# Mutating a minibinder against a Rozella allomycis FAR1 domain protein

The target is a FAR1 domain-containing protein from Rozella allomycis, possibly just one domain of it.

Target sequence: MCADNNSYVCDPSYVSHMNEYVSAVGELELTSVAIKERILNESKSLGYALSVVRTDKNIIILGCSRSKYPSCLARVRISTYKAEIGKIALHVFDHNHPPSDKVTTFPDNVDDAIRSFIKAQMKFVSNTYCHTGNVSSQSYPYKYNSDKMETFRKELRESNMIH

Starting design, an 88-residue minibinder: MSEEEEIAKIILKQIKEIFELAKKIVKEPLSEEERRKLRRRIFKILREMRKQMSAEDILELLKEYAEEKGAEEEVYAYVVIMAKIVLQ

Backbone model:
């Protein structure tokens, strides 16, 4: 069976997320290599492993594997701007094939929030989620001064009582 | 008021502003220029917080704020994504 499918319609939530992600990354004044790594990692976590299709001194082009997905149009073109700073000149995330079922190693706390965002975008959730609930009590591995965290929690609770 | 309590109030104000800006970006029909302006303000605040604490601690504080205030899921998700982008 051919790996790509020109009649396949890419999930609009993935496309929207990656377009917003790329816009945000483009504002950080990162090198072209750093931009590449960010985009590769984010897309891979959502089921679309991109690769470097072409690289020159001034250009990095990302896309799907040519041997596996020869007609997929998904592409990111990153050019050098002001010597070291990269600029995203083109981004298309409309793949002609489904994502991999083997999505992905988010960190636990951040992953739950990101998964909720992706689910909301994919299902076009319109309402009323006020609380993520499961964003975890697993704060112990974080080594920020626990006295400062507890002081913050106290101030946060007190800010509710003032209202 | 102790110095630690003053710092906590400053951080709380910074996080409150982040969520207010994110809510506008997510919920209001803004022009692309307006969205970019608000996003840059979010990044600036996060970078200032990063000078004082780790990215992991910032994400923990954002999570606790969202839970205590009952932030909408899509607003919280947007904040986390922007924080992940800028705090590496």
């Amino acid at each position: 069976m051919c790996a790509d499918n020109n009649s396949y319609v890419c999930d609009p939530s993935y496309v929207s997320h990656m377009n917003e992600y790329v816009s945000a990354v483009g504002e950080l004044e990162l090198t072209s290599v750093a931009i590449k790594e960010r985009i590769l990692n984010e897309s891979k976590s959502l089921g679309y492993a991109l690769s470097v299709v072409r690289t020159d001194k001034n250009i990095i082009i990302l896309g799907c594997s040519r041997s596996k997905y020869p007609s997929c149009l998904a592409r990111v073109r990153i050019s050098t701007y002001k010597a070291e700073i990269g600029k995203i000149a083109l981004h298309v995330f409309d793949h002609n094939h489904p994502p991999s079922d083997k999505v992905t190693t988010f960190p636990d706390n951040v992953d739950d929030a990101i998964r909720s965002f992706i689910k909301a975008q994919m299902k076009f959730v319109s309402n009323t989620y006020c609380h993520t609930g499961n964003v975890s009590s697993q704060s112990y591995p974080y080594k920020y001064n626990s006295d400062k965290m507890e002081t913050f929690r106290k101030e946060l609770r007190e800010s509710n009582m003032i209202h | 008021m102790s110095e630690e309590e003053e710092i906590a109030k400053i951080i709380l104000k910074q996080i409150k502003e982040i969520f207010e800006l994110a809510k506008k970006i997510v919920k209001e029909p803004l022009s692309e220029e307006e969205r970019r302006k608000l996003r840059r303000r979010i990044f600036k605040i996060l970078r200032e917080m990063r000078k004082q604490m780790s990215a992991e601690d910032i994400l923990e504080l954002l999570k606790e704020y969202a839970e205590e205030k009952g932030a909408e899921e899509e607003v919280y998700a947007y904040v986390v994504i922007m924080a992940k982008i800028v705090l590496q």

All structures and outcomes here are computed predictions, not measurements.

The binder's helices 1 and 3 lie against the target stretch from Tyr144 to Asn160, with binder Ile11, Leu12, Ile15 and Leu61 gathered around target Phe152. Helices 2 and 4 cover the target's Ala24 and Leu28, and binder Arg35 and Arg39 form salt bridges with target Glu20. Each trial mutates the parent, the best design so far.

## 1. D57M

Binder Asp57, in helix 3, touches target Tyr144 and hydrogen-bonds to its backbone. There is reason to expect that D57M strengthens binding, and it becomes the parent. The binder shifts, and Met57 lies against the target's Asn145, Ser146 and Met149, while binder Ile7 and Ile11 reach Tyr144. A nonpolar chain probably suits this spot because it avoids burying a charge.

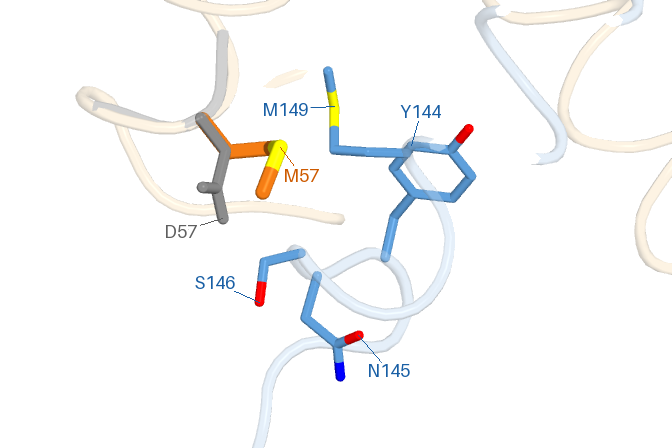
D57M near target Tyr144 and Met149, with the old binder overlaid on the new pose, the old side chain gray, the new orange and target residues blue. Throughout, dashed lines are the polar contacts of just the one model drawn; the discussion ignores those that don't recur across predictions.

## 2. E56Q+L61K

In helix 3, Glu56 has no lasting contact, while Leu61 rests against the target's Tyr144, Met149 and Phe152. The prediction places E56Q+L61K far below the parent. No reliable bound arrangement emerges. Putting lysine's charge in a hydrophobic cluster is the likelier cause, though the mutations are not separated.

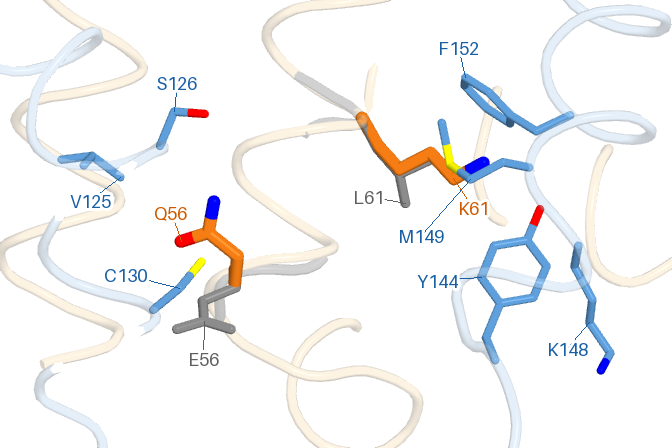
E56Q+L61K overlaid on the earlier pose, with target Tyr144, Met149 and Phe152.

## 3. E68L

Glu68, in helix 3, touches target Leu156 and hydrogen-bonds to target Asn160. E68L is evaluated for its predicted effect on binding, and the call is strongly unfavorable. The model cannot place this variant with confidence, leaving no contacts to explain the drop.

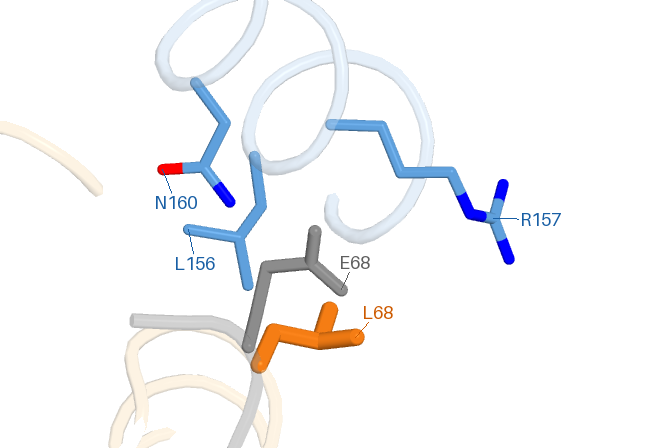
E68L beside target Leu156, Arg157 and Asn160.

## 4. E56M+E73K

Neither Glu56 in helix 3 nor Glu73 in helix 4 holds a steady contact. E56M+E73K is expected to strengthen binding and is carried forward. In a shifted pose, Met56 reaches the target's Ile118 and Met122, while Lys73 stays unengaged. The added hydrophobic contact may explain the gain, but the charge reversal could also contribute.

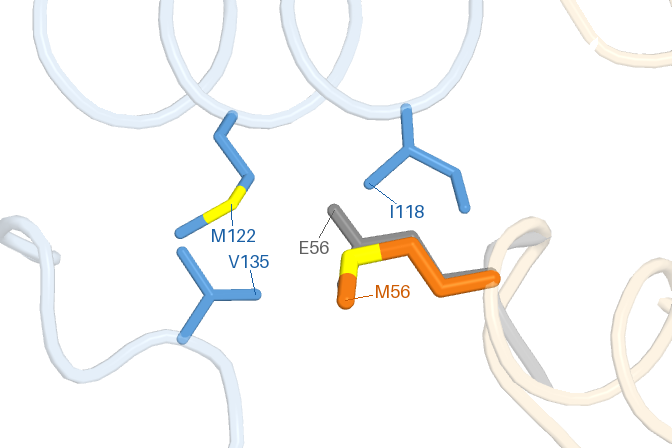
E56M near target Ile118 and Met122, with the old binder overlaid on the new pose.

## 5. I81M

Ile81, in helix 4, touches target His17. The model ranks I81M above the parent, which it replaces. Met81 keeps that contact and adds the target's Glu20 and Tyr21. Its longer, unbranched chain probably follows the target helix more closely.

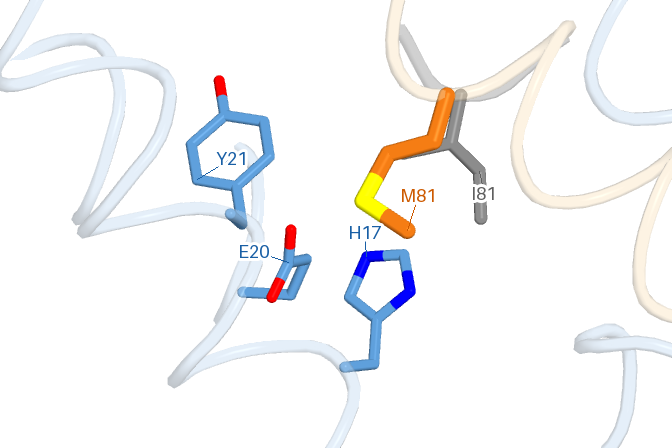
I81M with target His17, Glu20 and Tyr21.

## 6. E68V

Binder Glu68 still touches target Leu156 and hydrogen-bonds to Asn160. The computed call on E68V is neutral, and the parent stays. Val68 keeps only the Leu156 contact, so the hydrogen bond appears dispensable here. Why leucine fared so differently is unclear; both its shape and its parent differ.

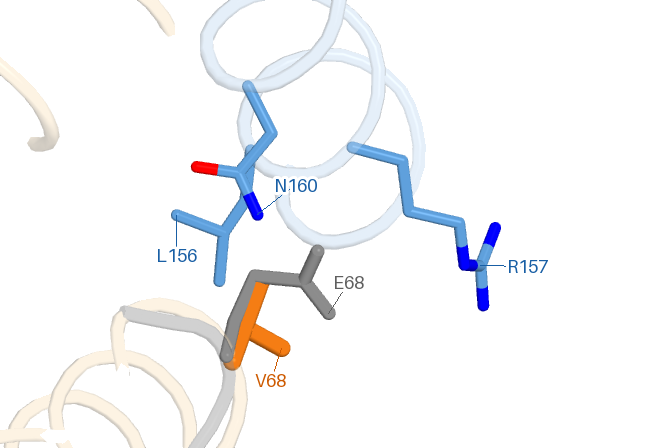
E68V beside target Leu156, Arg157 and Asn160.

## 7. E4G+E64L

Glu4, in helix 1, touches target Lys148 and hydrogen-bonds to Thr151. Glu64, in helix 3, touches target Met149 and forms a salt bridge with Arg153. There is reason to expect weaker binding from E4G+E64L. Gly4 only grazes Thr151, and Leu64 adds target Phe152 but cannot pair with the arginine. Either lost polar interaction could matter, as could glycine's tendency to loosen helices.

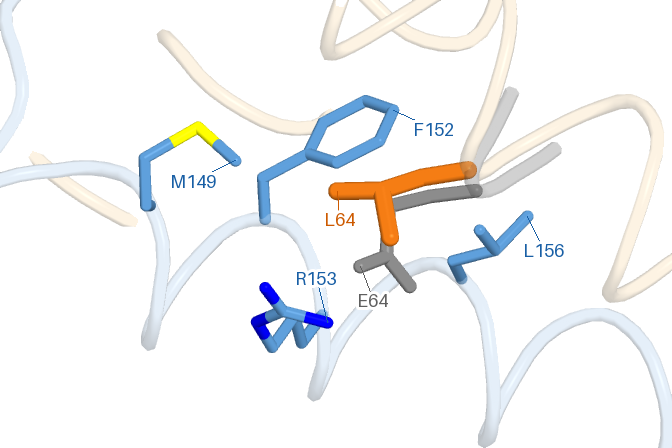
E64L among target Met149, Phe152 and Arg153.

## 8. R40K+E64K

Arg40, in helix 2, just brushes target Glu27, and Glu64 pairs with target Arg153. Modelling puts R40K+E64K far below the parent. Lys40 remains marginal, but Lys64 brings a positive charge close to Arg153. The pose shifts, and binder Leu12 and Ile15 lose target Phe152. Repulsion is a plausible cause.

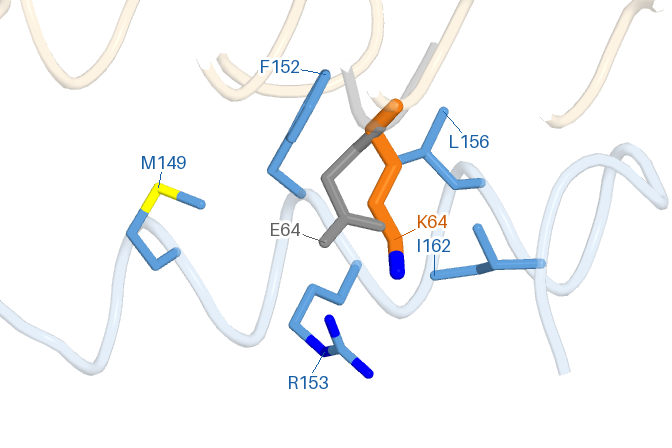
E64K near target Met149, Phe152 and Arg153.

## 9. R35L+M57Q

Arg35, in helix 2, forms a salt bridge with target Glu20, and Met57 lies along the target's Asn145, Ser146 and Met149. The predicted effect of R35L+M57Q is strongly unfavorable. Leu35 makes no lasting contact, and Gln57 trades methionine's contacts for a hydrogen bond to the backbone of target Tyr144, as aspartate had. The lost bridge and lost nonpolar contact may both contribute.

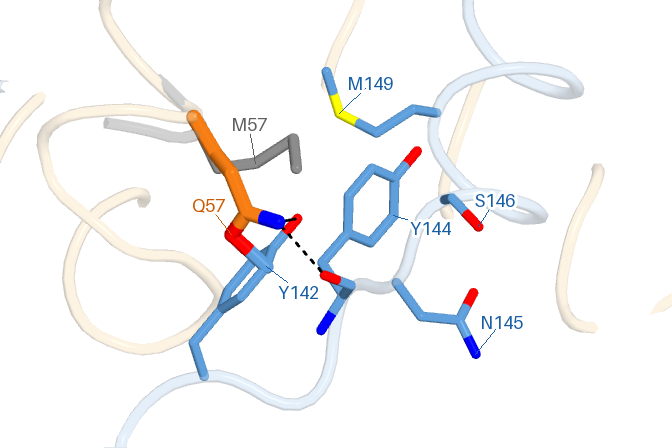
M57Q with target Tyr144, Asn145, Ser146 and Met149.

## 10. S54H+E64L

Ser54, in the loop before helix 3, touches target Tyr142, while Glu64 meets the target's Met149 and Arg153. S54H+E64L is expected to weaken binding. His54 contacts target Tyr140 instead, and Leu64 touches only Arg153, without a salt bridge. Both variants containing E64L decline, which points toward that bridge without isolating it.

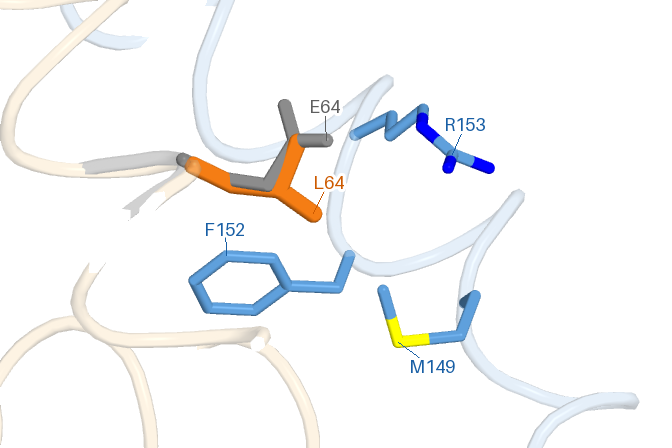
E64L near target Met149, Phe152 and Arg153.

## 11. M57L

Binder Met57 contacts the target's Asn145, Ser146 and Met149. The prediction places M57L about level with the parent, which is retained. Leu57 keeps Asn145 and Met149 and exchanges Ser146 for Tyr144. This suggests that the position favors a hydrophobic side chain, with some freedom in shape.

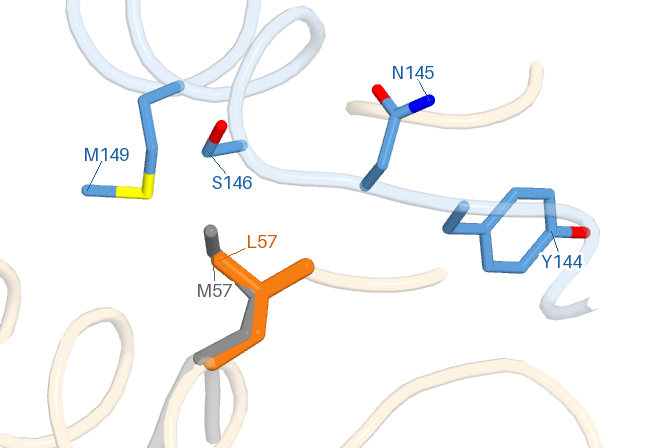
M57L with target Tyr144, Asn145, Ser146 and Met149.

## 12. I11D+E64R

Ile11, in helix 1, sits against the target's Tyr144 and Phe152, and Glu64 pairs with target Arg153. For I11D+E64R, the computed call is strongly unfavorable. Asp11 hydrogen-bonds to Tyr144 but places a charge against both aromatic rings, while Arg64 faces the like charge of Arg153. Either mismatch could account for the drop.

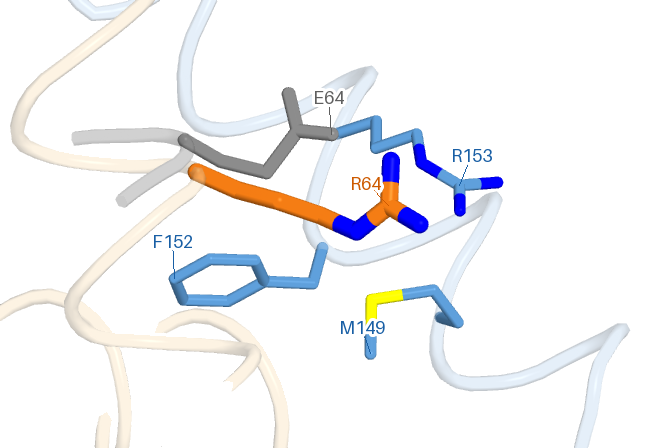
E64R near target Met149, Phe152 and Arg153.

## 13. A77S

Ala77, in helix 4, makes only glancing contact with target Val110. There is reason to expect that A77S leaves binding about the same, so the parent stays. Ser77 skims the target's Pro107 and Val110. Its hydroxyl finds no hydrogen-bond partner on the target and seems to add little.

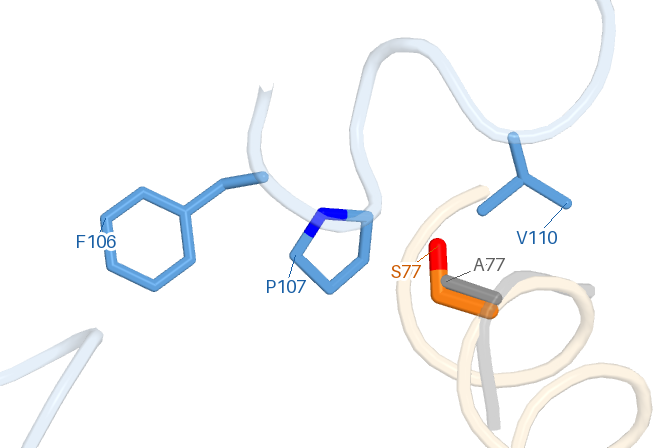
A77S near target Phe106, Pro107 and Val110.

## 14. E4L+I25L

In helix 1, Glu4 touches target Lys148 and hydrogen-bonds to Thr151, while Ile25 grazes target Glu20. The model ranks E4L+I25L roughly level with the parent, and it is not adopted. Leu4 keeps contact with Thr151, and Leu25 has no steady partner. The hydrogen bond at position 4 therefore looks replaceable.

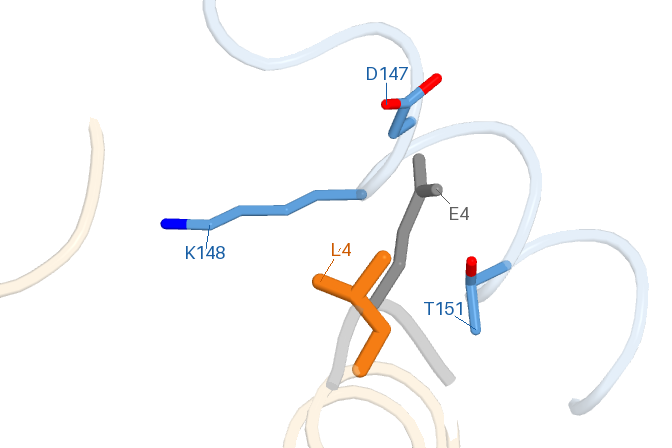
E4L near target Asp147, Lys148 and Thr151.

## 15. K69M+K84L

Lys69, in helix 3, hydrogen-bonds to the target's Ser159 and Asn160. Lys84, in helix 4, touches target Phe117 and forms a salt bridge with target Glu42. The predicted effect of K69M+K84L is favorable, and both mutations are kept. Met69 rests against the target's Leu156 and Asn160, and Leu84 against Ala113 and Phe117. Covering nonpolar surface apparently outweighs the lost polar bonds, though neither mutation can be credited alone.

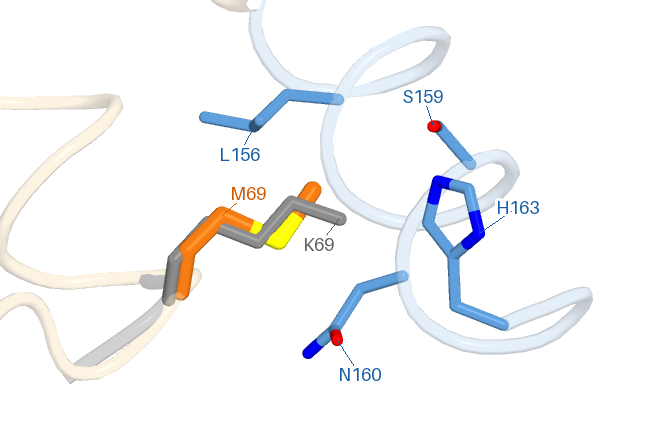
K69M with target Leu156, Ser159 and Asn160.

## The final design

The best design comes from trial 15 and carries E56M+D57M+K69M+E73K+I81M+K84L.

Final sequence: MSEEEEIAKIILKQIKEIFELAKKIVKEPLSEEERRKLRRRIFKILREMRKQMSAMMILELLKEYAEEMGAEKEVYAYVVMMALIVLQ

It is predicted to bind far better than the starting design, with a confidently modelled interface. Binder Lys73, initially unengaged, now forms a salt bridge with target Asp108.

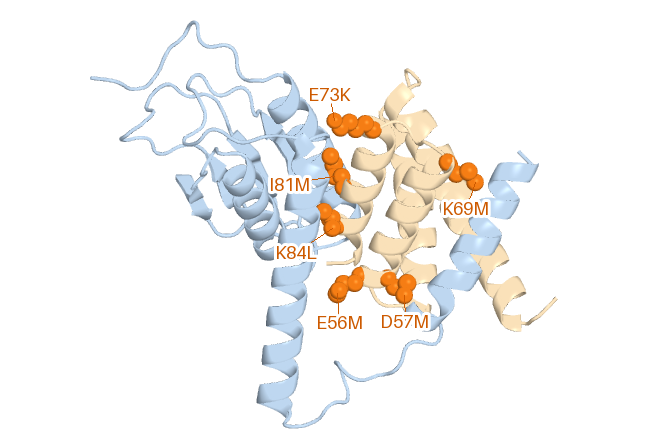
The final complex, with the target pale blue, the binder pale orange and side chains that differ from the start as orange spheres.

## What this target wants

The predictions favor hydrophobic side chains over the target's Tyr144, Met149, Phe152 and Leu156. Binder Ile11, Leu12, Ile15 and Leu61 supply them, along with methionine or leucine at 57. Binder Met81 is favored against target His17, Glu20 and Tyr21. Met56, Met69 and Leu84 extend the nonpolar coverage, though each arrives with another mutation.

The predictions also favor keeping complementary charges, binder Glu64 opposite target Arg153 and binder Arg35 opposite target Glu20, although this evidence comes only from paired mutations. Binder positions 4 and 77 tolerate leucine and serine, respectively, and 68 tolerates valine.

The changes to avoid, as modelled, are leucine at 68 and probably a charge at 11 or 61, a polar residue at 57, and a positive side chain at 64.